Single swaps in a nanobody against a Y4mF family transcriptional regulator

The target is a Y4mF family transcriptional regulator from Alteromonadales, possibly a single domain of it: MLLEAKDTKTIGRIAKIVRQQQELDQTTAGAFAGCGINFVSQFENGKPTVQLEKALNVLNALGIRVYLDIPDSVSSNKLTELTGQSNHE

The starting binder is a nanobody, numbered sequentially along its chain: QVKLEESGGGLVQAGGSLRLSCAASGSISSIDWMGWFRQAPGKEREFVADILLSSGTTYYADSVKGRFTIYRDNYKNTVYLQMNSLKPEDTAVYYCNAFEEDDDYGYWGQGTQVTVSS

Predicted starting complex, target first:
């Protein structure tokens, strides 16, 4: 399921819901993501100044995949170079 | 080592105010942030507010925004939480927290009880 997450508050709330449905406490979720309980708690509560890499690690550890919806006006050639994917179509 | 000592908790009627204090001592030169979390019985600990010690930049949980104010002492390693318009749902143990930007274990105080009666 894809959800639009416009801010850290929404992303953090989604992470909390997913973690709780997996029956993980914050300490255990942090361990899977390589971070401490202090980070997990602040991230889930929507603190805007959290480290982005740690936030992505938590999301990934919970099985949440992150996608960027790129404007159609942007050239795909440079983007496919970053991902190693060819956009031959 | 960093030691955190909280004070200012207590019993107050709904609509009242309290001010919490947290004094940091020890190896505090590496601390970037200080702030407050709270935990009500049977609930997970939740963020309340924090402040970047170098600039005074603050952030608040939505549930307390406009009612609570965090601020620091200019020459002491003490932060305060002014809590106004208190509600019964603010009842919790309030924990002082201090941490470095790149080390998210942090330091925790022992907590101070805040009880808001209806």
């Amino acid at each position: 399921m894809l959800l639009e997450a416009k801010d850290t508050k929404t992303i953090g709330r989604i992470a909390k819901i997913v973690r709780q449905q997996q029956e993980l406490d914050q300490t255990t979720a942090g361990a899977f993501a390589g971070c401490g309980i202090n980070f997990v708690s602040q991230f889930e509560n929507g603190k805007p100044t959290v480290q982005l890499e740690k936030a992505l690690n938590v999301l990934n550890a919970l099985g949440i995949r992150v996608y960027l919806d790129i404007p159609d006006s942007v050239s795909s050639n440079k983007l496919t170079e970053l991902t190693g994917q060819s956009n031959h179509e | 080592q960093v030691k955190l000592e909280e004070s200012g908790g207590g019993l107050v009627q709904a609509g009242g105010s309290l001010r919490l204090s947290c004094a940091a001592s020890g190896s505090i030169s590496s601390i970037d942030w200080m702030g407050w979390f709270r935990q009500a019985p049977g609930k997970e600990r939740e963020f309340v507010a924090d402040i970047l010690l170098s600039s005074g930049t603050t952030y608040y949980a939505d549930s307390v925004k406009g009612r609570f104010t965090i601020y620091r002492d200019n020459y002491k390693n003490t932060v305060y939480l002014q809590m106004n318009s208190l509600k019964p749902e603010d009842t919790a143990v309030y924990y002082c927290n201090a941490f470095e930007e790149d080390d998210d274990y942090g330091y925790w105080g022992q907590g101070t009880q805040v009880t808001v009666s209806s």

All structures and changes in binding described here are computed predictions, not measurements.

In terms of predicted binding, Y59H makes the binder inferior to the starting design. The swap replaces a tyrosine in the binder's CDR2 loop with a smaller, more polar ring. Neither version can be placed reliably on the target, so no contact explains the loss. The starting design remains the incumbent, the best so far and the parent of the next mutant.

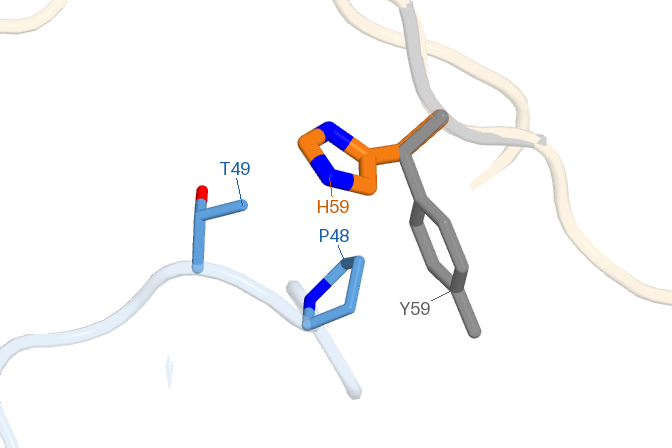
Y59H near target P48 and T49, with the old binder laid onto the new pose, the old side chain gray, the new one orange and target residues blue. In every panel, a dashed line is a polar contact in that particular model; the text goes by what most predictions agree on, which may be fewer bonds.

Summed up in a word, the prediction for D104P is worse. Proline removes a negative charge from the binder's CDR3 loop and restricts its backbone. Either change could matter, but the binding geometry is uncertain before and after, and the cause stays open. D104 is retained.

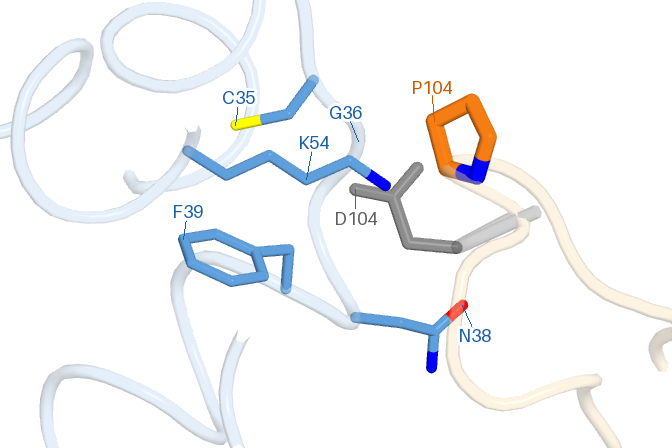
D104P with target C35, G36, N38, F39 and K54.

If the binder is edited by Y59R, it is expected to bind less strongly. Arginine puts a long, positively charged side chain in place of the CDR2 ring. As with histidine, no dependable arrangement of the two proteins emerges from which to read a reason, and the incumbent stands.

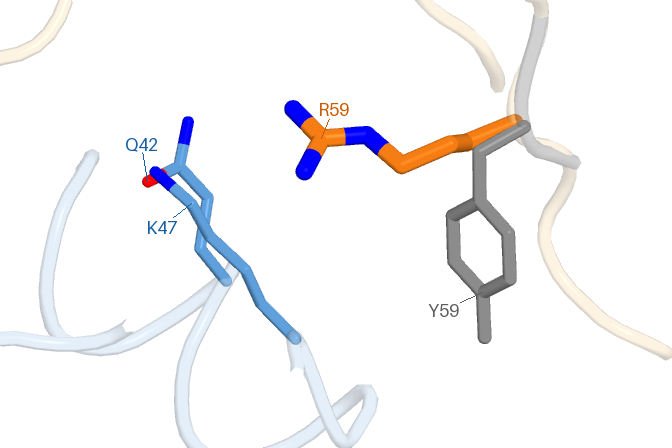
Y59R near target Q42 and K47, with the old binder laid onto the new pose.

The modelled grip of the Y59L mutant on the target tightens. The complex now takes a defined form, with the binder's L59 resting against target Q42 and K47. Both are polar at their tips but have hydrocarbon stems, which a compact, nonpolar side chain can cover without having to satisfy any polar group of its own. That may be why leucine does better than tyrosine, histidine or arginine. Y59L becomes the incumbent.

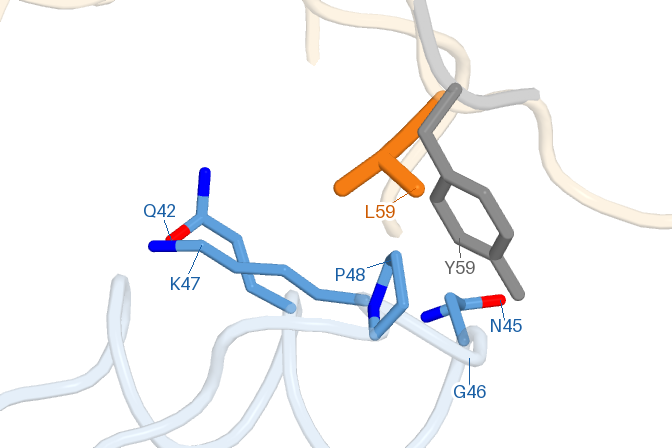
Y59L among target Q42, N45, G46, K47 and P48, with the old binder laid onto the new pose.

As a predicted binder of the target, D104Y is far inferior to the incumbent. The binder's D104 only grazes the target stretch of C35, G36, I37 and N38, yet with tyrosine there the complex loses its definition. Since proline also fares poorly, this part of CDR3 plausibly needs a small polar residue that lets the loop lie close to the target backbone. The aspartate stays.

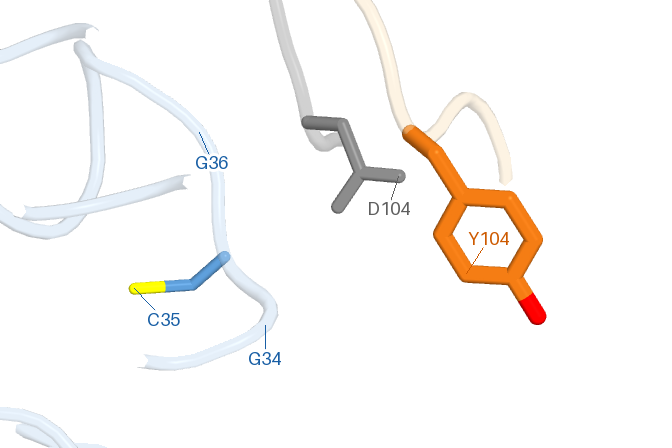
D104Y near target G34, C35 and G36, with the mutant laid onto the earlier design's pose.

The short verdict on Y105Q, as computed, is much worse. In the incumbent, Y105 of CDR3 forms a hydrogen bond to target N38 through its backbone; the mutant has no trustworthy placement. Glutamine offers the same backbone groups, so the damage is probably indirect, perhaps because the tyrosine ring helps hold the loop in shape. The swap is dropped.

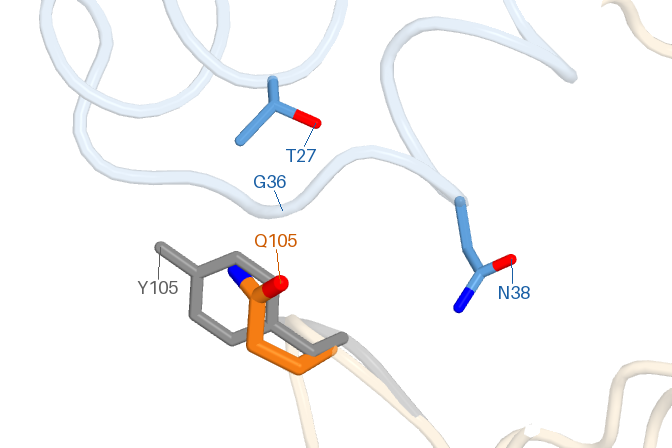
Y105Q near target T27, G36 and N38, with the mutant laid onto the earlier design's pose.

Edited by E101Y, the binder is predicted to hold the target far less strongly. E101, also in CDR3, forms a salt bridge with target K47. Tyrosine is bulkier and has no negative charge to offer the lysine, and the mutant no longer settles into a clear position. The ion pair appears to be an anchor, although the added bulk may contribute to the loss. E101 is kept.

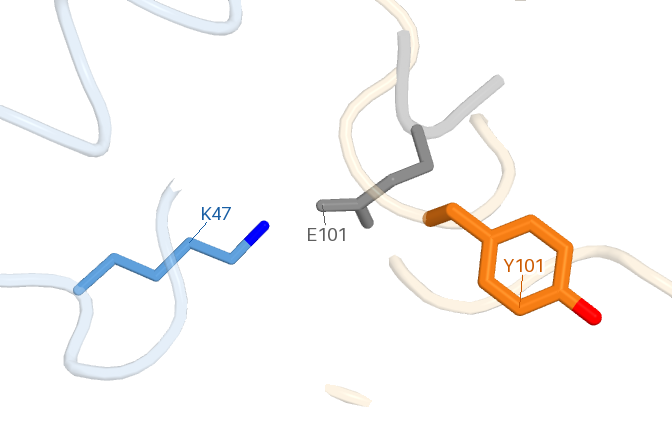
E101Y with target K47.

The predicted grip of the Y105N mutant loosens sharply. The backbone hydrogen bond from the binder's Y105 to target N38 again gives way to an ill-defined complex. Amides of two lengths have now fared alike, which suggests that the trouble lies in removing the large aromatic side chain. The incumbent still carries Y59L alone.

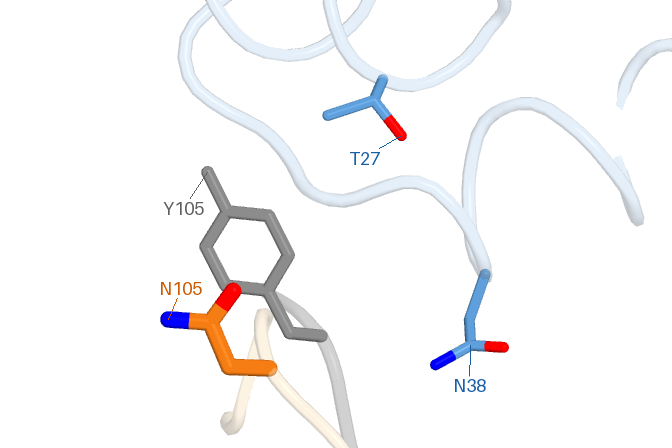
Y105N near target T27 and N38, with the mutant laid onto the earlier design's pose.

In terms of modelled binding, W33Y makes the binder far superior to the incumbent. The tryptophan in CDR1 lies against target Q42 and K47, whereas the tyrosine forms a hydrogen bond to K47. Its slimmer ring ends in a hydroxyl that can accept a bond from the lysine, a likely advantage over simply leaning on it.

The rest of the interface adjusts as well. The binder's framework residue E44 gains a hydrogen bond to target Q20, and its L59 comes to rest on target N45, so the benefit may be spread over several sites. The backbone bond from binder Y105 to target N38 disappears, and is evidently dispensable in this design. W33Y+Y59L is the new incumbent.

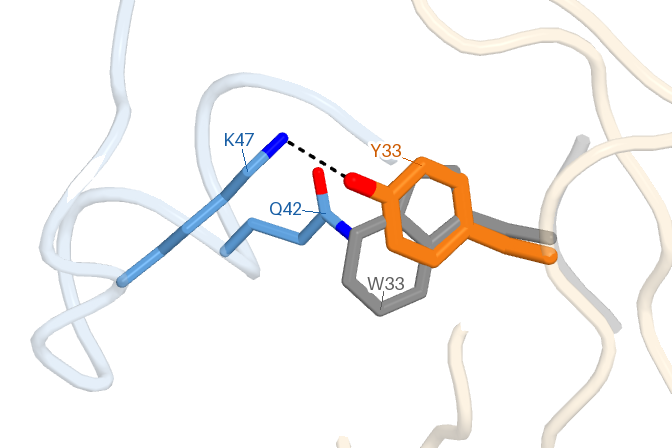
W33Y with target Q42 and K47.

In a word, the computed outcome of D103L is better. Neither aspartate nor leucine at this CDR3 position keeps a lasting contact with the target. Elsewhere, binder N97 gains a hydrogen bond to target N38, while binder D102 loses one to target Q51. This exchange does not by itself explain the gain. Possibly, removing one charge from the acidic run between the binder's E100 and D104 eases repulsion within the loop and changes how it lies. The incumbent becomes W33Y+Y59L+D103L.

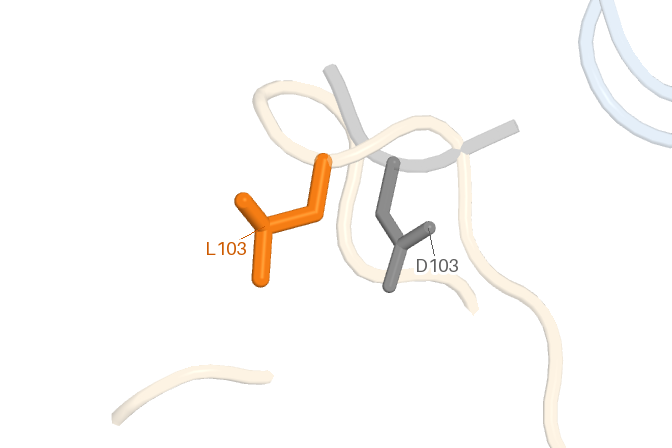
D103L, with no target residue close enough to be drawn.

With the swap L59K, the binder is expected to bind much less strongly. Its L59 nestles against target Q42, N45 and K47, whereas lysine engages only N45, lying against it and hydrogen bonding to its backbone. Binder F47 comes away from target S41, and binder D50 loses its hydrogen bond to target Q42. Binder Y33 does gain contact with Q42, and binder K65 moves clear of the like charge of target K9, but these do not compensate. As with arginine, a positive charge near target K47 may be unwelcome, and the new bond seems a poor trade for leucine's broader fit. L59 is retained.

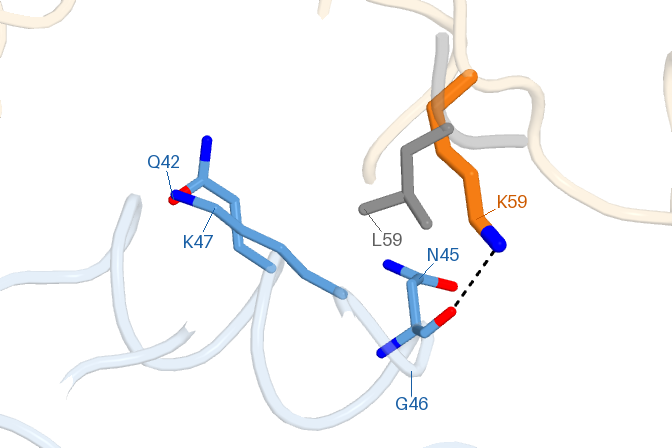
L59K with target Q42, N45, G46 and K47.

The computed grip of the L59F mutant slackens greatly. Phenylalanine gives up leucine's contact with target Q42 and spreads along the target from N45 through G46 and K47 to P48. Salt bridges appear between binder D50 and target K47, and between binder D62 and target K9. However, binder Y33 loses its hydrogen bond to K47, and the framework rings F37 and F47 part from target I37 and S41, respectively.

The larger ring seems to shift the binder out of its close fit, at a cost the new ion pairs do not repay. Taken with the tyrosine and histidine results, this suggests that position 59 selects for shape as well as nonpolar character. The incumbent keeps its leucine.

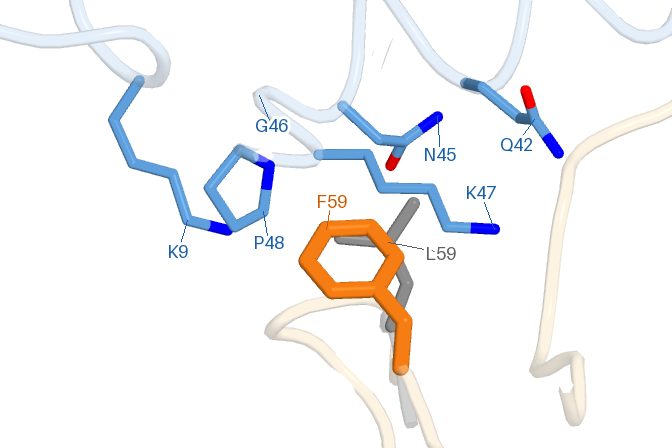
L59F with target K9, Q42, N45, G46, K47 and P48.

For predicted binding, D50E leaves the binder inferior to the incumbent. Both acids at this CDR2 position hydrogen bond to target Q42, and the longer glutamate also presses against it. At the same time, binder L59 loses its contact with Q42. The extra methylene presumably crowds a site that aspartate and leucine share comfortably, so even a swap that preserves charge and bonding can carry a cost. D50 stays.

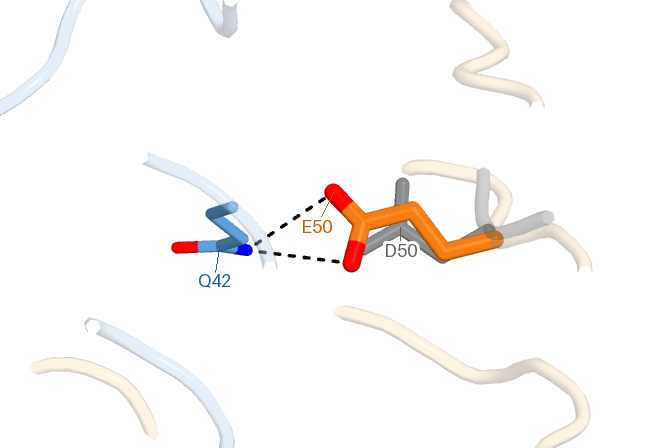
D50E with target Q42.

Put briefly, the forecast for F99L is far worse. The binder's F99, in CDR3, lies against N38 and Q42, about one turn apart on a target helix. With leucine, the binder's position becomes uncertain. A broad, flat ring can span both side chains, and the smaller, branched leucine probably cannot. The same pair of residues thus ranks in opposite order at binder positions 59 and 99. The swap is not carried forward.

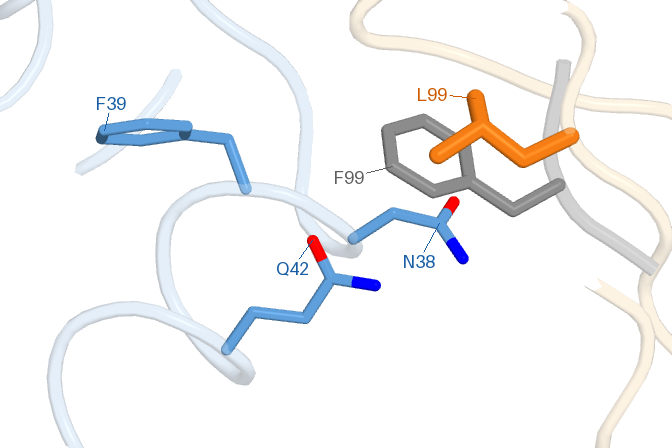
F99L with target N38, F39 and Q42.

If the binder is edited by Y33A, its predicted binding is much weaker. Alanine cannot make the tyrosine's hydrogen bond to target K47 and only brushes target Q42. Binder L59 also loses the contact with target N45 that arrived with W33Y, suggesting that Y33 helps seat the neighboring loop. Because ring and hydroxyl go together, their contributions cannot be separated. Y33 is kept.

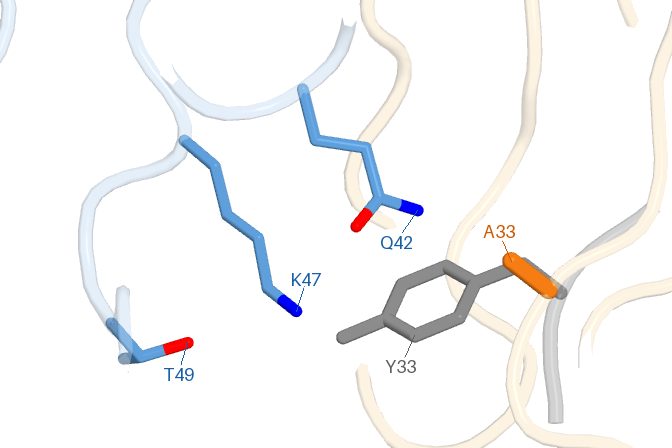
Y33A with target Q42, K47 and T49.

The expected grip of the Y33K mutant loosens drastically. The hydrogen bond from binder Y33 to target K47 is replaced by no identifiable contact, as the complex is no longer well defined. Lysine lacks the ring, cannot accept a hydrogen bond when charged, and would probably repel K47. Of the residues tried here, tyrosine alone combines an aromatic ring with an acceptor, which may explain its lead. The incumbent is unchanged.

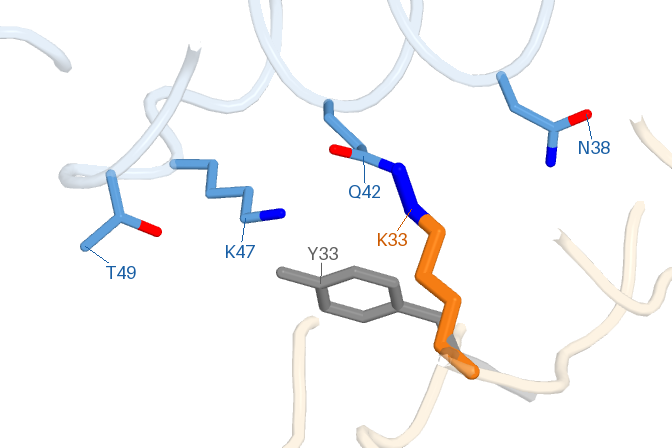
Y33K with target N38, Q42, K47 and T49.

The best design overall is W33Y+Y59L+D103L, predicted to bind far better than the starting nanobody, with an interface modelled at moderate confidence.

Its sequence is: QVKLEESGGGLVQAGGSLRLSCAASGSISSIDYMGWFRQAPGKEREFVADILLSSGTTLYADSVKGRFTIYRDNYKNTVYLQMNSLKPEDTAVYYCNAFEEDLDYGYWGQGTQVTVSS

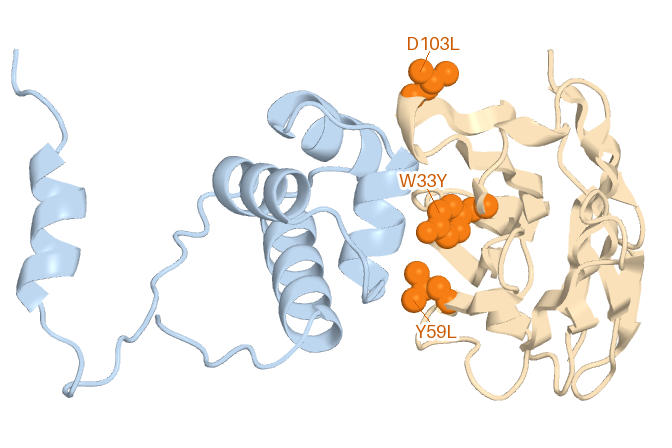
The whole final complex, with the target pale blue, the binder pale orange and the side chains that differ from the start as orange spheres.

The predictions favor a binder that gathers around target N38, Q42 and K47. Target K47 is best met by a hydrogen-bonding tyrosine at binder position 33 and an acid at 101. Target Q42 takes a short acid at 50, a leucine at 59 that also covers target N45 and K47, and an aromatic ring at 99 that reaches target N38, itself hydrogen bonded to binder N97. In CDR3, the models also prefer aspartate at 104, which in the final design touches target C35 and bonds to the backbone of G36, along with tyrosine at 105 and leucine over aspartate at 103.

The binder's framework extends the modelled interface, although no swap tests it directly. F37 lies against target I37 and S41, F47 against target S41 and N45, and E44 and D62 form salt bridges with target R19 and R13, respectively. Binder K65 remains close to the like charge of target K9.

The predictions disfavor positive charges at binder positions 33 and 59, rings at 59, a longer acid at 50, loss of the acids at 101 and 104, and loss of the rings at 33, 99 and 105. Extra hydrogen bonds or salt bridges bring no net predicted benefit here when they come at the expense of the close fit around target Q42 and K47.